# Side-chain substitutions in a minibinder for a bacterial CBS domain-containing protein

Target, a bacterial CBS domain-containing protein: MNIAFFLTPKNEVIYEYLDATMRQVIERMEHHGYTAIPLIDKEGKYVGTLTEGDLLWKLKNTPDLNFKNTENVRIIDIPRKRKHKSVSINADVESLISLATNQNFVPVVDDEGIFIGIIKRSDIINYCYSEMRKKKIV

Starting binder, 77 residues: SPEEIIAELMKTPEGREKLRELAPYLFPLSKKLDKELDKQESSESEAAQEKRAIIAIALQIFFRIFLQFMKEEERQQ

Backbone model:
Amino acid sequence: MNIAFFLTPKNEVIYEYLDATMRQVIERMEHHGYTAIPLIDKEGKYVGTLTEGDLLWKLKNTPDLNFKNTENVRIIDIPRKRKHKSVSINADVESLISLATNQNFVPVVDDEGIFIGIIKRSDIINYCYSEMRKKKIV
Amino acid sequence: SPEEIIAELMKTPEGREKLRELAPYLFPLSKKLDKELDKQESSESEAAQEKRAIIAIALQIFFRIFLQFMKEEERQQ
Repeated sequence: MNIAFFLTPKNEVIYEYLDATMRQVIERMEHHGYTAIPLIDKEGKYVGTLTEGDLLWKLKNTPDLNFKNTENVRIIDIPRKRKHKSVSINADVESLISLATNQNFVPVVDDEGIFIGIIKRSDIINYCYSEMRKKKIV
Repeated sequence: SPEEIIAELMKTPEGREKLRELAPYLFPLSKKLDKELDKQESSESEAAQEKRAIIAIALQIFFRIFLQFMKEEERQQ
């Protein structure tokens, strides 16, 4: 089974650049209802994931920061506590599942680390159930 | 390990039927666990980390059962 089957491609994913501001990220996460956003560099390489938790802790740990001045903070200056590990587009499904048990989505990259998209854990779960129903296992 | 237990069950018709009987219950549970992991992902408390670990194990069991059924079917084709 090719993991590209589960892919939400980059053009359907909300992501941000490291030089974007905290305000820009908050507005995009709010507008789209996202709790986490992939980060890429200027070359398009995946460099990490920023979560609502990371934003919350930045606000709590920075006395002069509030929601009205978040444009003064760049994403690169926000500590990230979790490492969302990526998989290669050429990885096997077992490698994907190993990550998906601990990550709500798995970033997908090519051989050069260029961000191609993500695979959502919920999409894997929904596919599993759909196949089990088609085969009358459920 | 969950992998070893599931692989052992898949060796016999009785084990496969037992796993098949569990499948209808595993999907609703897995969807609930997936949503709970999303809620816990932003928390760094020790209790949240422990809960995430337990949920991850349960999800691993679900995925391994599915993969074993799919591998068995492909080999029969």

The site spans the target's helices around Glu94 to Asn102 and Arg121 to Lys135, plus loops bearing Arg82, Asn104, Ile137 and Val138. The binder faces it with its second and third helices and the loop between them.

All structures and outcomes here come from computational prediction, and none from experiment. Each design is built from and compared with the reference, the best design so far. Substitutions are always in the binder.

## The third helix

Problem 1. Phe62 packs against target Ile125 and Cys128. What does Phe62→Asn do?

Solution. Predicted affinity decreases, and the model cannot place the binder with confidence. A small polar amide is probably a poor replacement for a ring covering nonpolar surface. The starting design remains the reference.

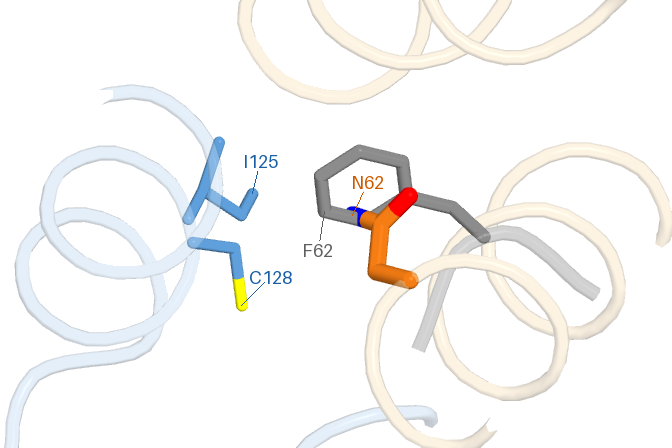
Phe62→Asn, overlaid on the reference pose near target Ile125 and Cys128, with the old side chain gray, the new one orange and target residues blue. These views use one predicted model apiece and draw its polar contacts as dashes; the discussion ignores those that don't recur across predictions.

Problem 2. Arg52 sits near target Arg82, which is also positively charged. How does Arg52→Pro fare?

Solution. It ranks worse, with no reliable pose, and is dropped. Proline lacks the backbone NH that a helix needs, so it may disturb the binder's fold.

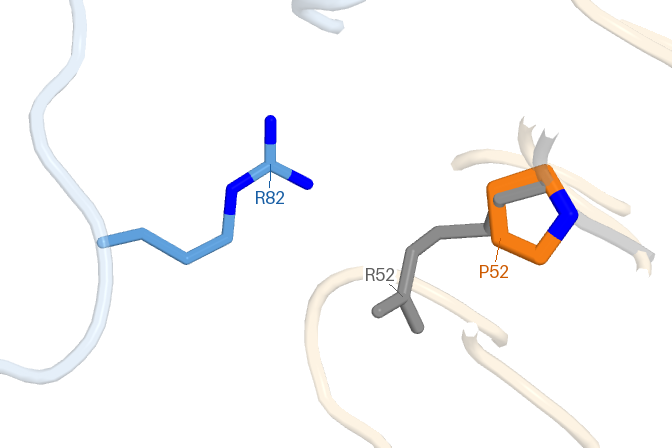
Arg52→Pro beside target Arg82.

Problem 3. What if Arg52→Glu reverses the charge facing target Arg82?

Solution. The modelled interface deteriorates and the pose becomes uncertain, so Arg52 stays. Charge pairing with the target would suggest the opposite, and the contacts do not explain the result.

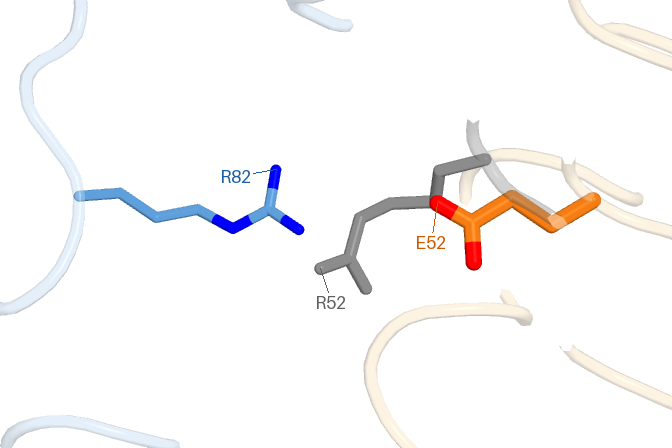
Arg52→Glu beside target Arg82.

## The connecting loop and its flanking helices

Problem 4. Glu44, in the loop, lies against target Lys81. What follows from Glu44→Lys?

Solution. Predicted affinity is about the same, and the reference stands. Lys44 rests on target Trp57 instead, while binder Ala23 picks up target Val138. The loop seems able to accommodate either charge.

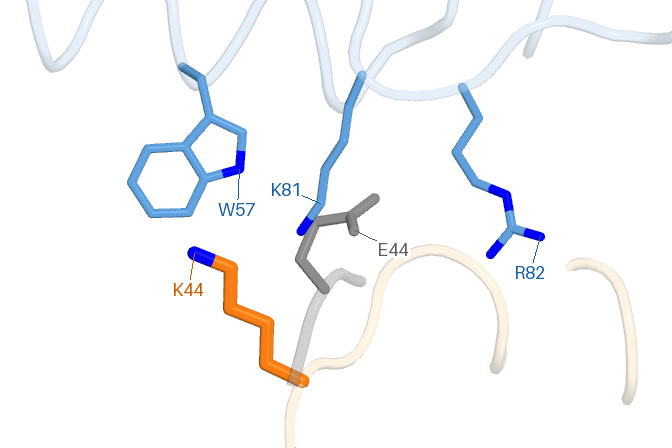
Glu44→Lys with target Trp57, Lys81 and Arg82.

Problem 5. Leu37, in the second helix, packs against target Arg121. What is the effect of Leu37→Pro?

Solution. This design is predicted to bind more weakly, lacks a trustworthy pose and is set aside. Proline may both distort the helix and uncover the arginine's aliphatic stem.

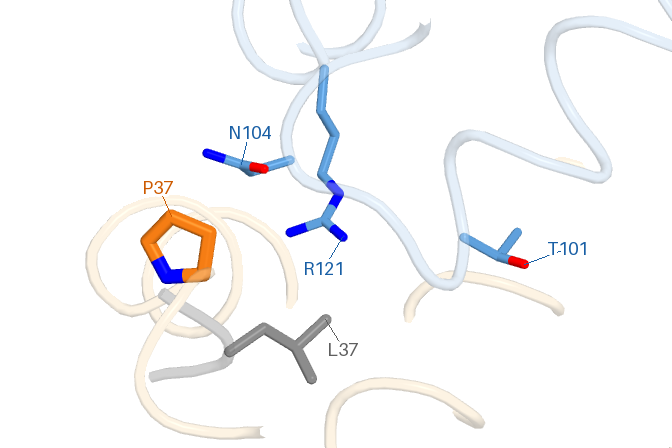
Leu37→Pro with target Thr101, Asn104 and Arg121.

Problem 6. Arg20, early in that helix, leans on target Ile137. How does Arg20→Asp compare?

Solution. It is expected to reduce affinity and is not kept. No dependable pose emerges; plausibly, short, acidic aspartate cannot supply the reach and packing of arginine.

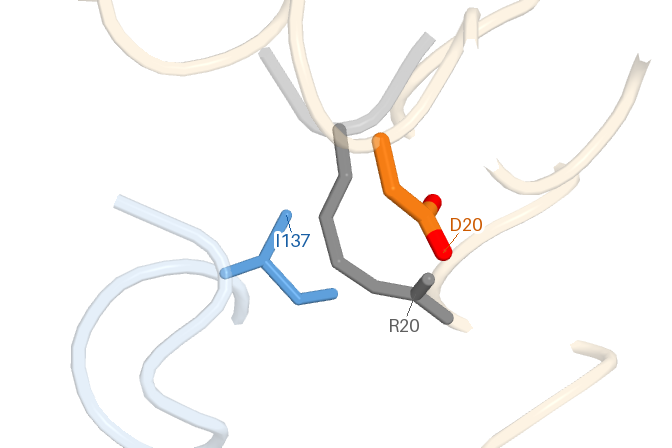
Arg20→Asp, overlaid on the reference pose near target Ile137.

Problem 7. Arg52→Lys keeps a positive charge near target Arg82. What happens?

Solution. The ranking hardly moves, so arginine stays. The like charges remain close, and binder Lys31 gains packing on target Ile125. Since lysine is tolerated where proline and glutamate are not, position 52 may favor a long basic side chain, perhaps for the binder's own structure.

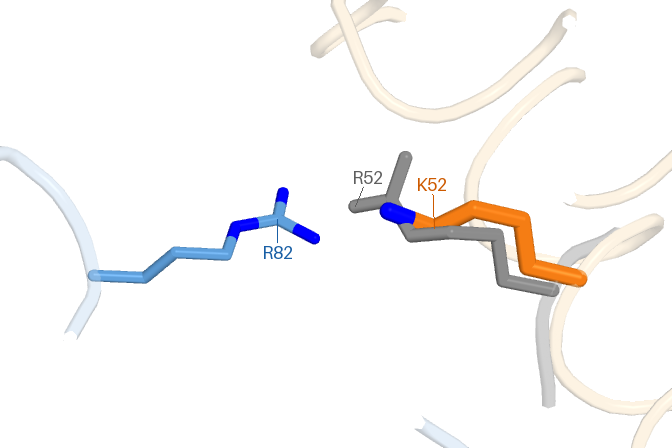
Arg52→Lys beside target Arg82.

Problem 8. Glu44→Asp shortens the acid lying against target Lys81. Does the prediction change?

Solution. Not appreciably, and the reference is retained. Asp44 forms a salt bridge with target Lys81, but an ion pair on a flexible loop probably gains little over contact with water. Glutamate, lysine and aspartate serve about equally here.

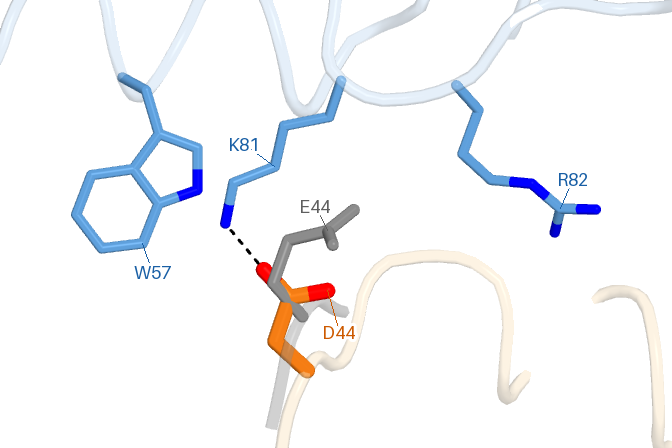
Glu44→Asp with target Trp57, Lys81 and Arg82.

## The target's C-terminal helix and tail

Problem 9. Pro24, in the second helix, touches target Val138. What does Pro24→Ile bring?

Solution. Predicted affinity increases, and this design becomes the reference. Ile24 keeps the contact with target Val138. Binder Arg20 gains a hydrogen bond to the backbone of target Ile137, and binder Phe62 reaches target Tyr129, although binder Phe66 leaves target Glu131. Replacing proline may let the helix settle against the tail while keeping a nonpolar side chain there.

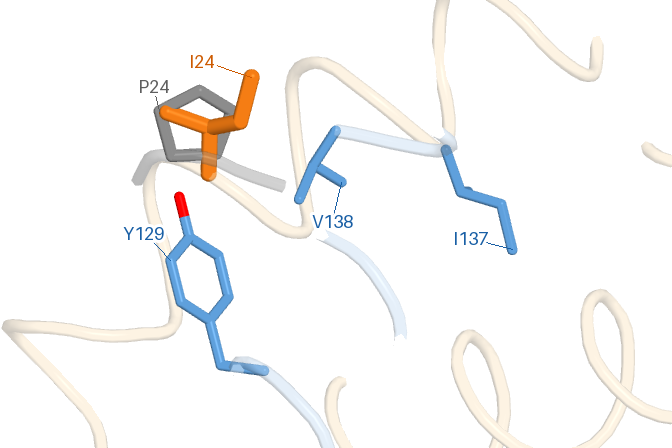
Pro24→Ile with target Tyr129, Ile137 and Val138.

Problem 10. Phe66, in the third helix, contacts target Met1, Tyr127, Cys128 and Met132. How does Phe66→Leu rank?

Solution. Far worse, with no convincing placement of the binder, so Phe66 stays. Leucine is hydrophobic too, which suggests that this patch needs the ring's size or flat shape.

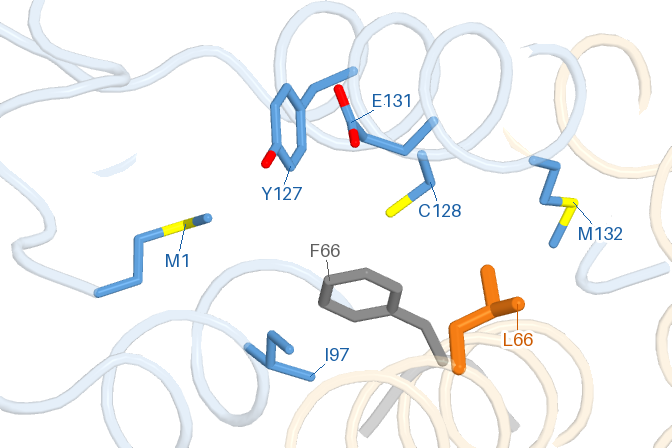
Phe66→Leu with target Met1, Ile97, Tyr127, Cys128, Glu131 and Met132.

Problem 11. Asp34, in the second helix, forms a salt bridge with target Arg121 and also touches target Ser122 and Ile125. What comes of Asp34→Trp?

Solution. Predicted affinity decreases sharply, the pose is unresolved, and the design is discarded. Tryptophan removes the arginine's charge partner and adds considerable bulk; either could be responsible.

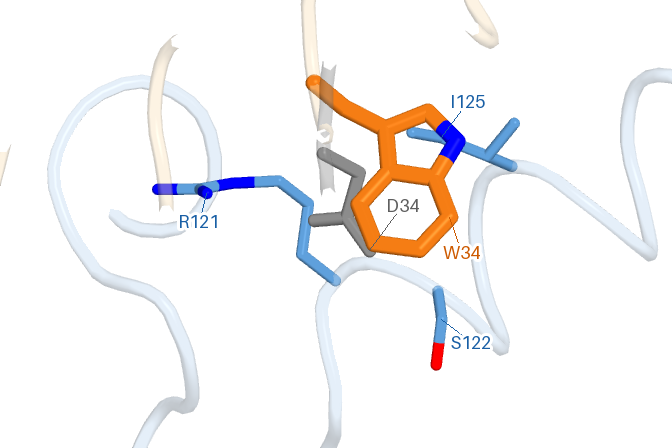
Asp34→Trp with target Arg121, Ser122 and Ile125.

Problem 12. What happens when Leu37→Tyr replaces the leucine lying on target Arg121?

Solution. The modelled interface deteriorates, leaving no firm pose, and leucine is retained. With proline also ranking worse, the position appears to suit a medium-sized aliphatic side chain that favors a helix.

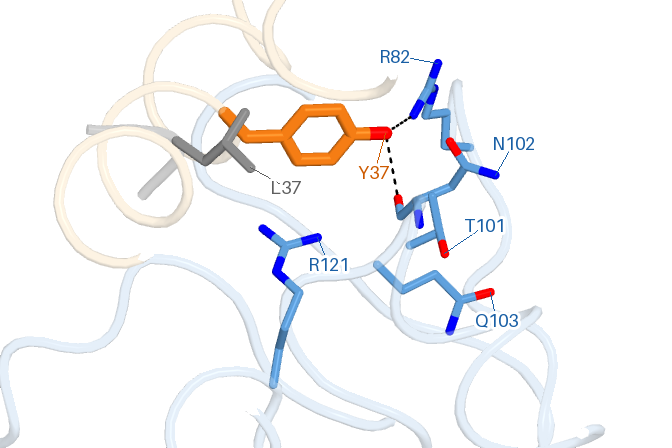
Leu37→Tyr with target Arg82, Thr101, Asn102, Gln103 and Arg121.

## Around target Thr101 and Ile125

Problem 13. Ile55, in the third helix, has no consistent contact with the target. What does Ile55→Met do?

Solution. It is expected to enhance affinity and joins Ile24 in the reference. Met55 makes no steady contact either, but binder Leu59 now packs on target Ile125, and binder Phe66 regains target Glu131. The effect looks indirect: flexible, unbranched methionine may help the helix seat itself.

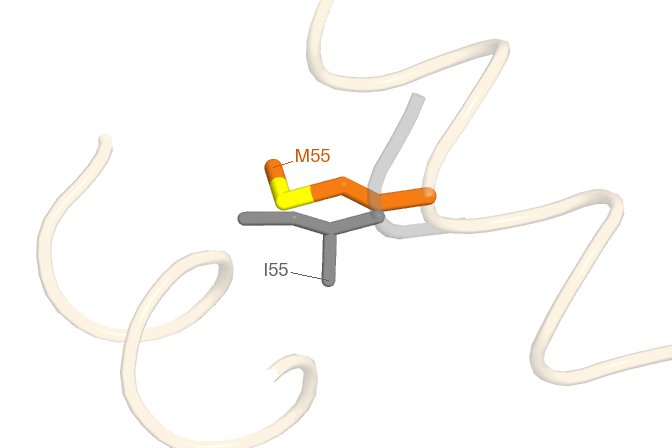
Ile55→Met, with no target residue near enough to draw.

Problem 14. Neighboring Ala56 only grazes target Thr101 and Asn102. How does Ala56→Leu fare?

Solution. It ranks worse and is not carried forward. Leu56 still only brushes those residues. Farther away, binder Arg20 moves its packing and hydrogen bond from target Ile137 to Met132, and binder Ile24 trades target Val138 for Tyr129. The added bulk may shift the binder and loosen its hold on the tail.

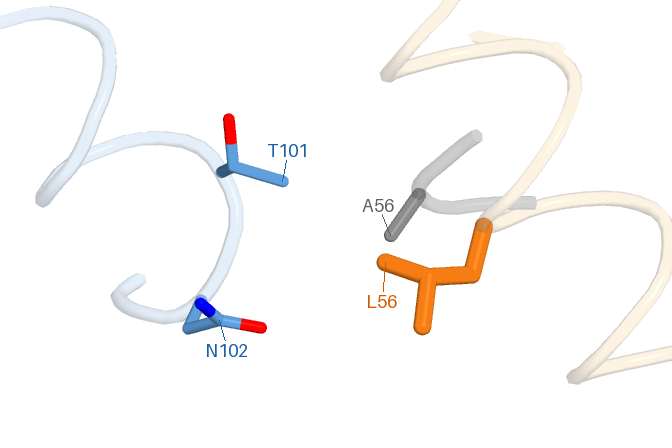
Ala56→Leu with target Thr101 and Asn102.

Problem 15. Ser30, in the second helix, touches target Ile125. What is the effect of Ser30→Leu?

Solution. The binder is predicted to bind much more tightly, and the reference now carries Pro24→Ile/Ser30→Leu/Ile55→Met. Leu30 packs on target Ile125, probably covering it better than a small polar serine can. Binder Glu41 gains packing and a hydrogen bond with target His84, and binder Met55 reaches target Thr101. Meanwhile binder Leu59 loses target Ile125, and binder Phe63 loses target Thr101 and Ile124.

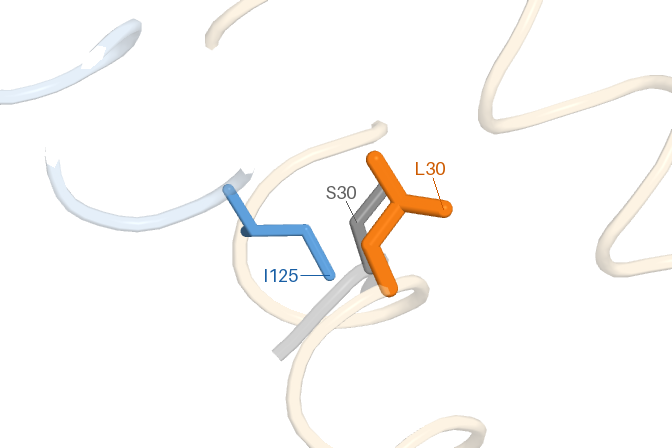
Ser30→Leu beside target Ile125.

## The rim of the interface

Problem 16. Gln40, at the end of the second helix, makes no lasting target contact. What does Gln40→Met do?

Solution. Predicted affinity is essentially unchanged, so glutamine stays. Met40 also finds no steady partner, which likely explains the result. Binder Glu41 gains a hydrogen bond to the backbone of target Asn104, while binder Met70 loses target Met132.

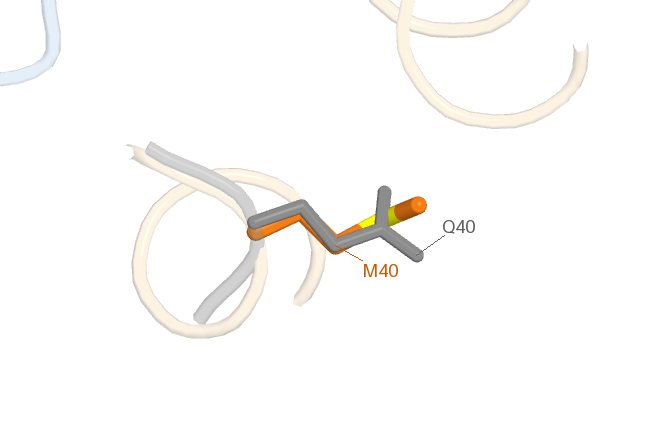
Gln40→Met, with no target residue near enough to draw.

Problem 17. Ser42, in the loop, lightly contacts target Thr51, Gly53 and Arg82. How does Ser42→Gly compare?

Solution. It ranks level with the reference and is not adopted. Gly42 only skims target Arg82. That arginine gains a salt bridge with binder Glu44 but loses its hydrogen bond to the backbone of binder Glu41, and binder Met70 leaves target Met132. These exchanges may roughly cancel.

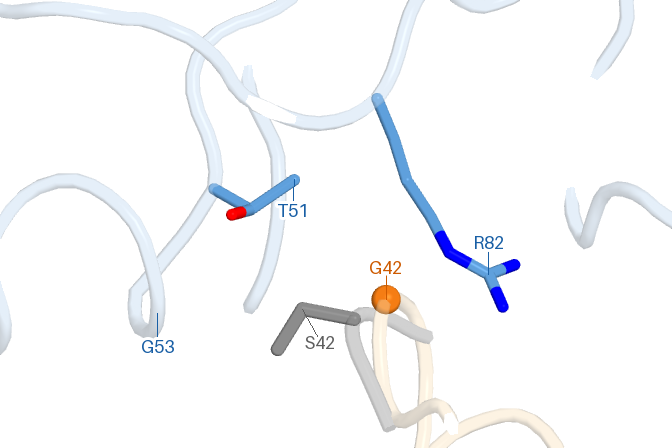
Ser42→Gly with target Thr51, Gly53 and Arg82.

Problem 18. Arg64, in the third helix, forms a salt bridge with target Glu94. What follows from Arg64→Tyr?

Solution. The modelled interface is about as good as before, and the reference holds. Tyr64 has no regular target partner, and binder Met70 again loses target Met132. The salt bridge apparently contributes little.

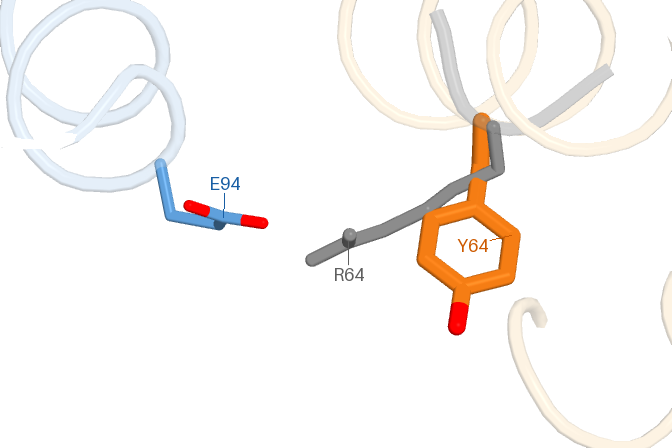
Arg64→Tyr beside target Glu94.

Problem 19. Gln60, on the same helix, brushes target Glu94, Ile97, Ser98 and Thr101. What does Gln60→Thr change?

Solution. Predicted affinity stays much the same, and the substitution is left out. Thr60 grazes only target Ile97, suggesting that the glutamine's faint contacts matter little.

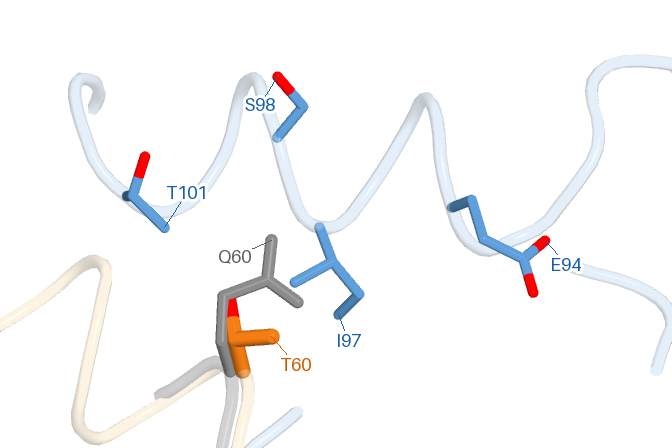
Gln60→Thr with target Glu94, Ile97, Ser98 and Thr101.

## What this target asks of a binder

The best design is Pro24→Ile/Ser30→Leu/Ile55→Met, which ranks far better than the start and has a confidently predicted interface.

Its sequence: SPEEIIAELMKTPEGREKLRELAIYLFPLLKKLDKELDKQESSESEAAQEKRAIMAIALQIFFRIFLQFMKEEERQQ

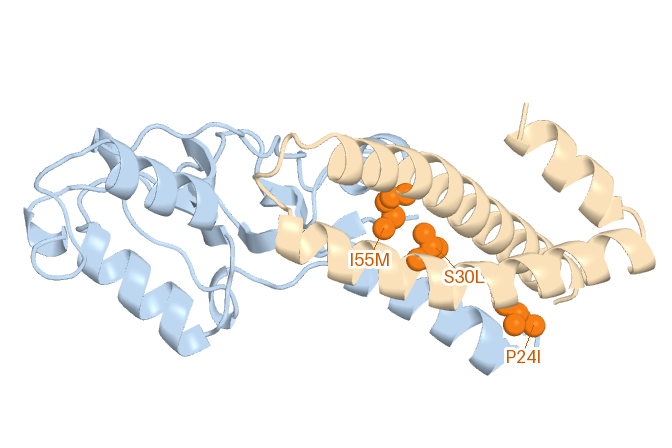
The whole final complex, with the target pale blue, the binder pale orange and side chains that differ from the start shown as orange spheres.

The predictions favor nonpolar cover along the target's C-terminal helix: leucine at binder position 30 against target Ile125, and phenylalanines at 62 and 66 around target Cys128 and Met132. Binder Phe27, Leu59 and Phe63 extend this surface, though no substitution tests them.

At target Arg121, they favor a small acid at binder position 34 and leucine at 37. The target's tail suits binder Arg20 against Ile137 and binder Ile24 against Val138. On the binder's third helix, the preferences are a basic residue at 52, methionine at 55 and a small side chain at 56. Binder positions 40, 42, 44, 60 and 64 tolerate the substitutions tried, and salt bridges at 44 and 64 bring no clear predicted gain.

The predictions argue against shrinking the rings at binder positions 62 and 66, adding bulk at 34, 37 or 56, placing proline at the helical positions 24, 37 or 52, and turning Arg20 or Arg52 into an acid, even where a nearby target charge seems to invite one.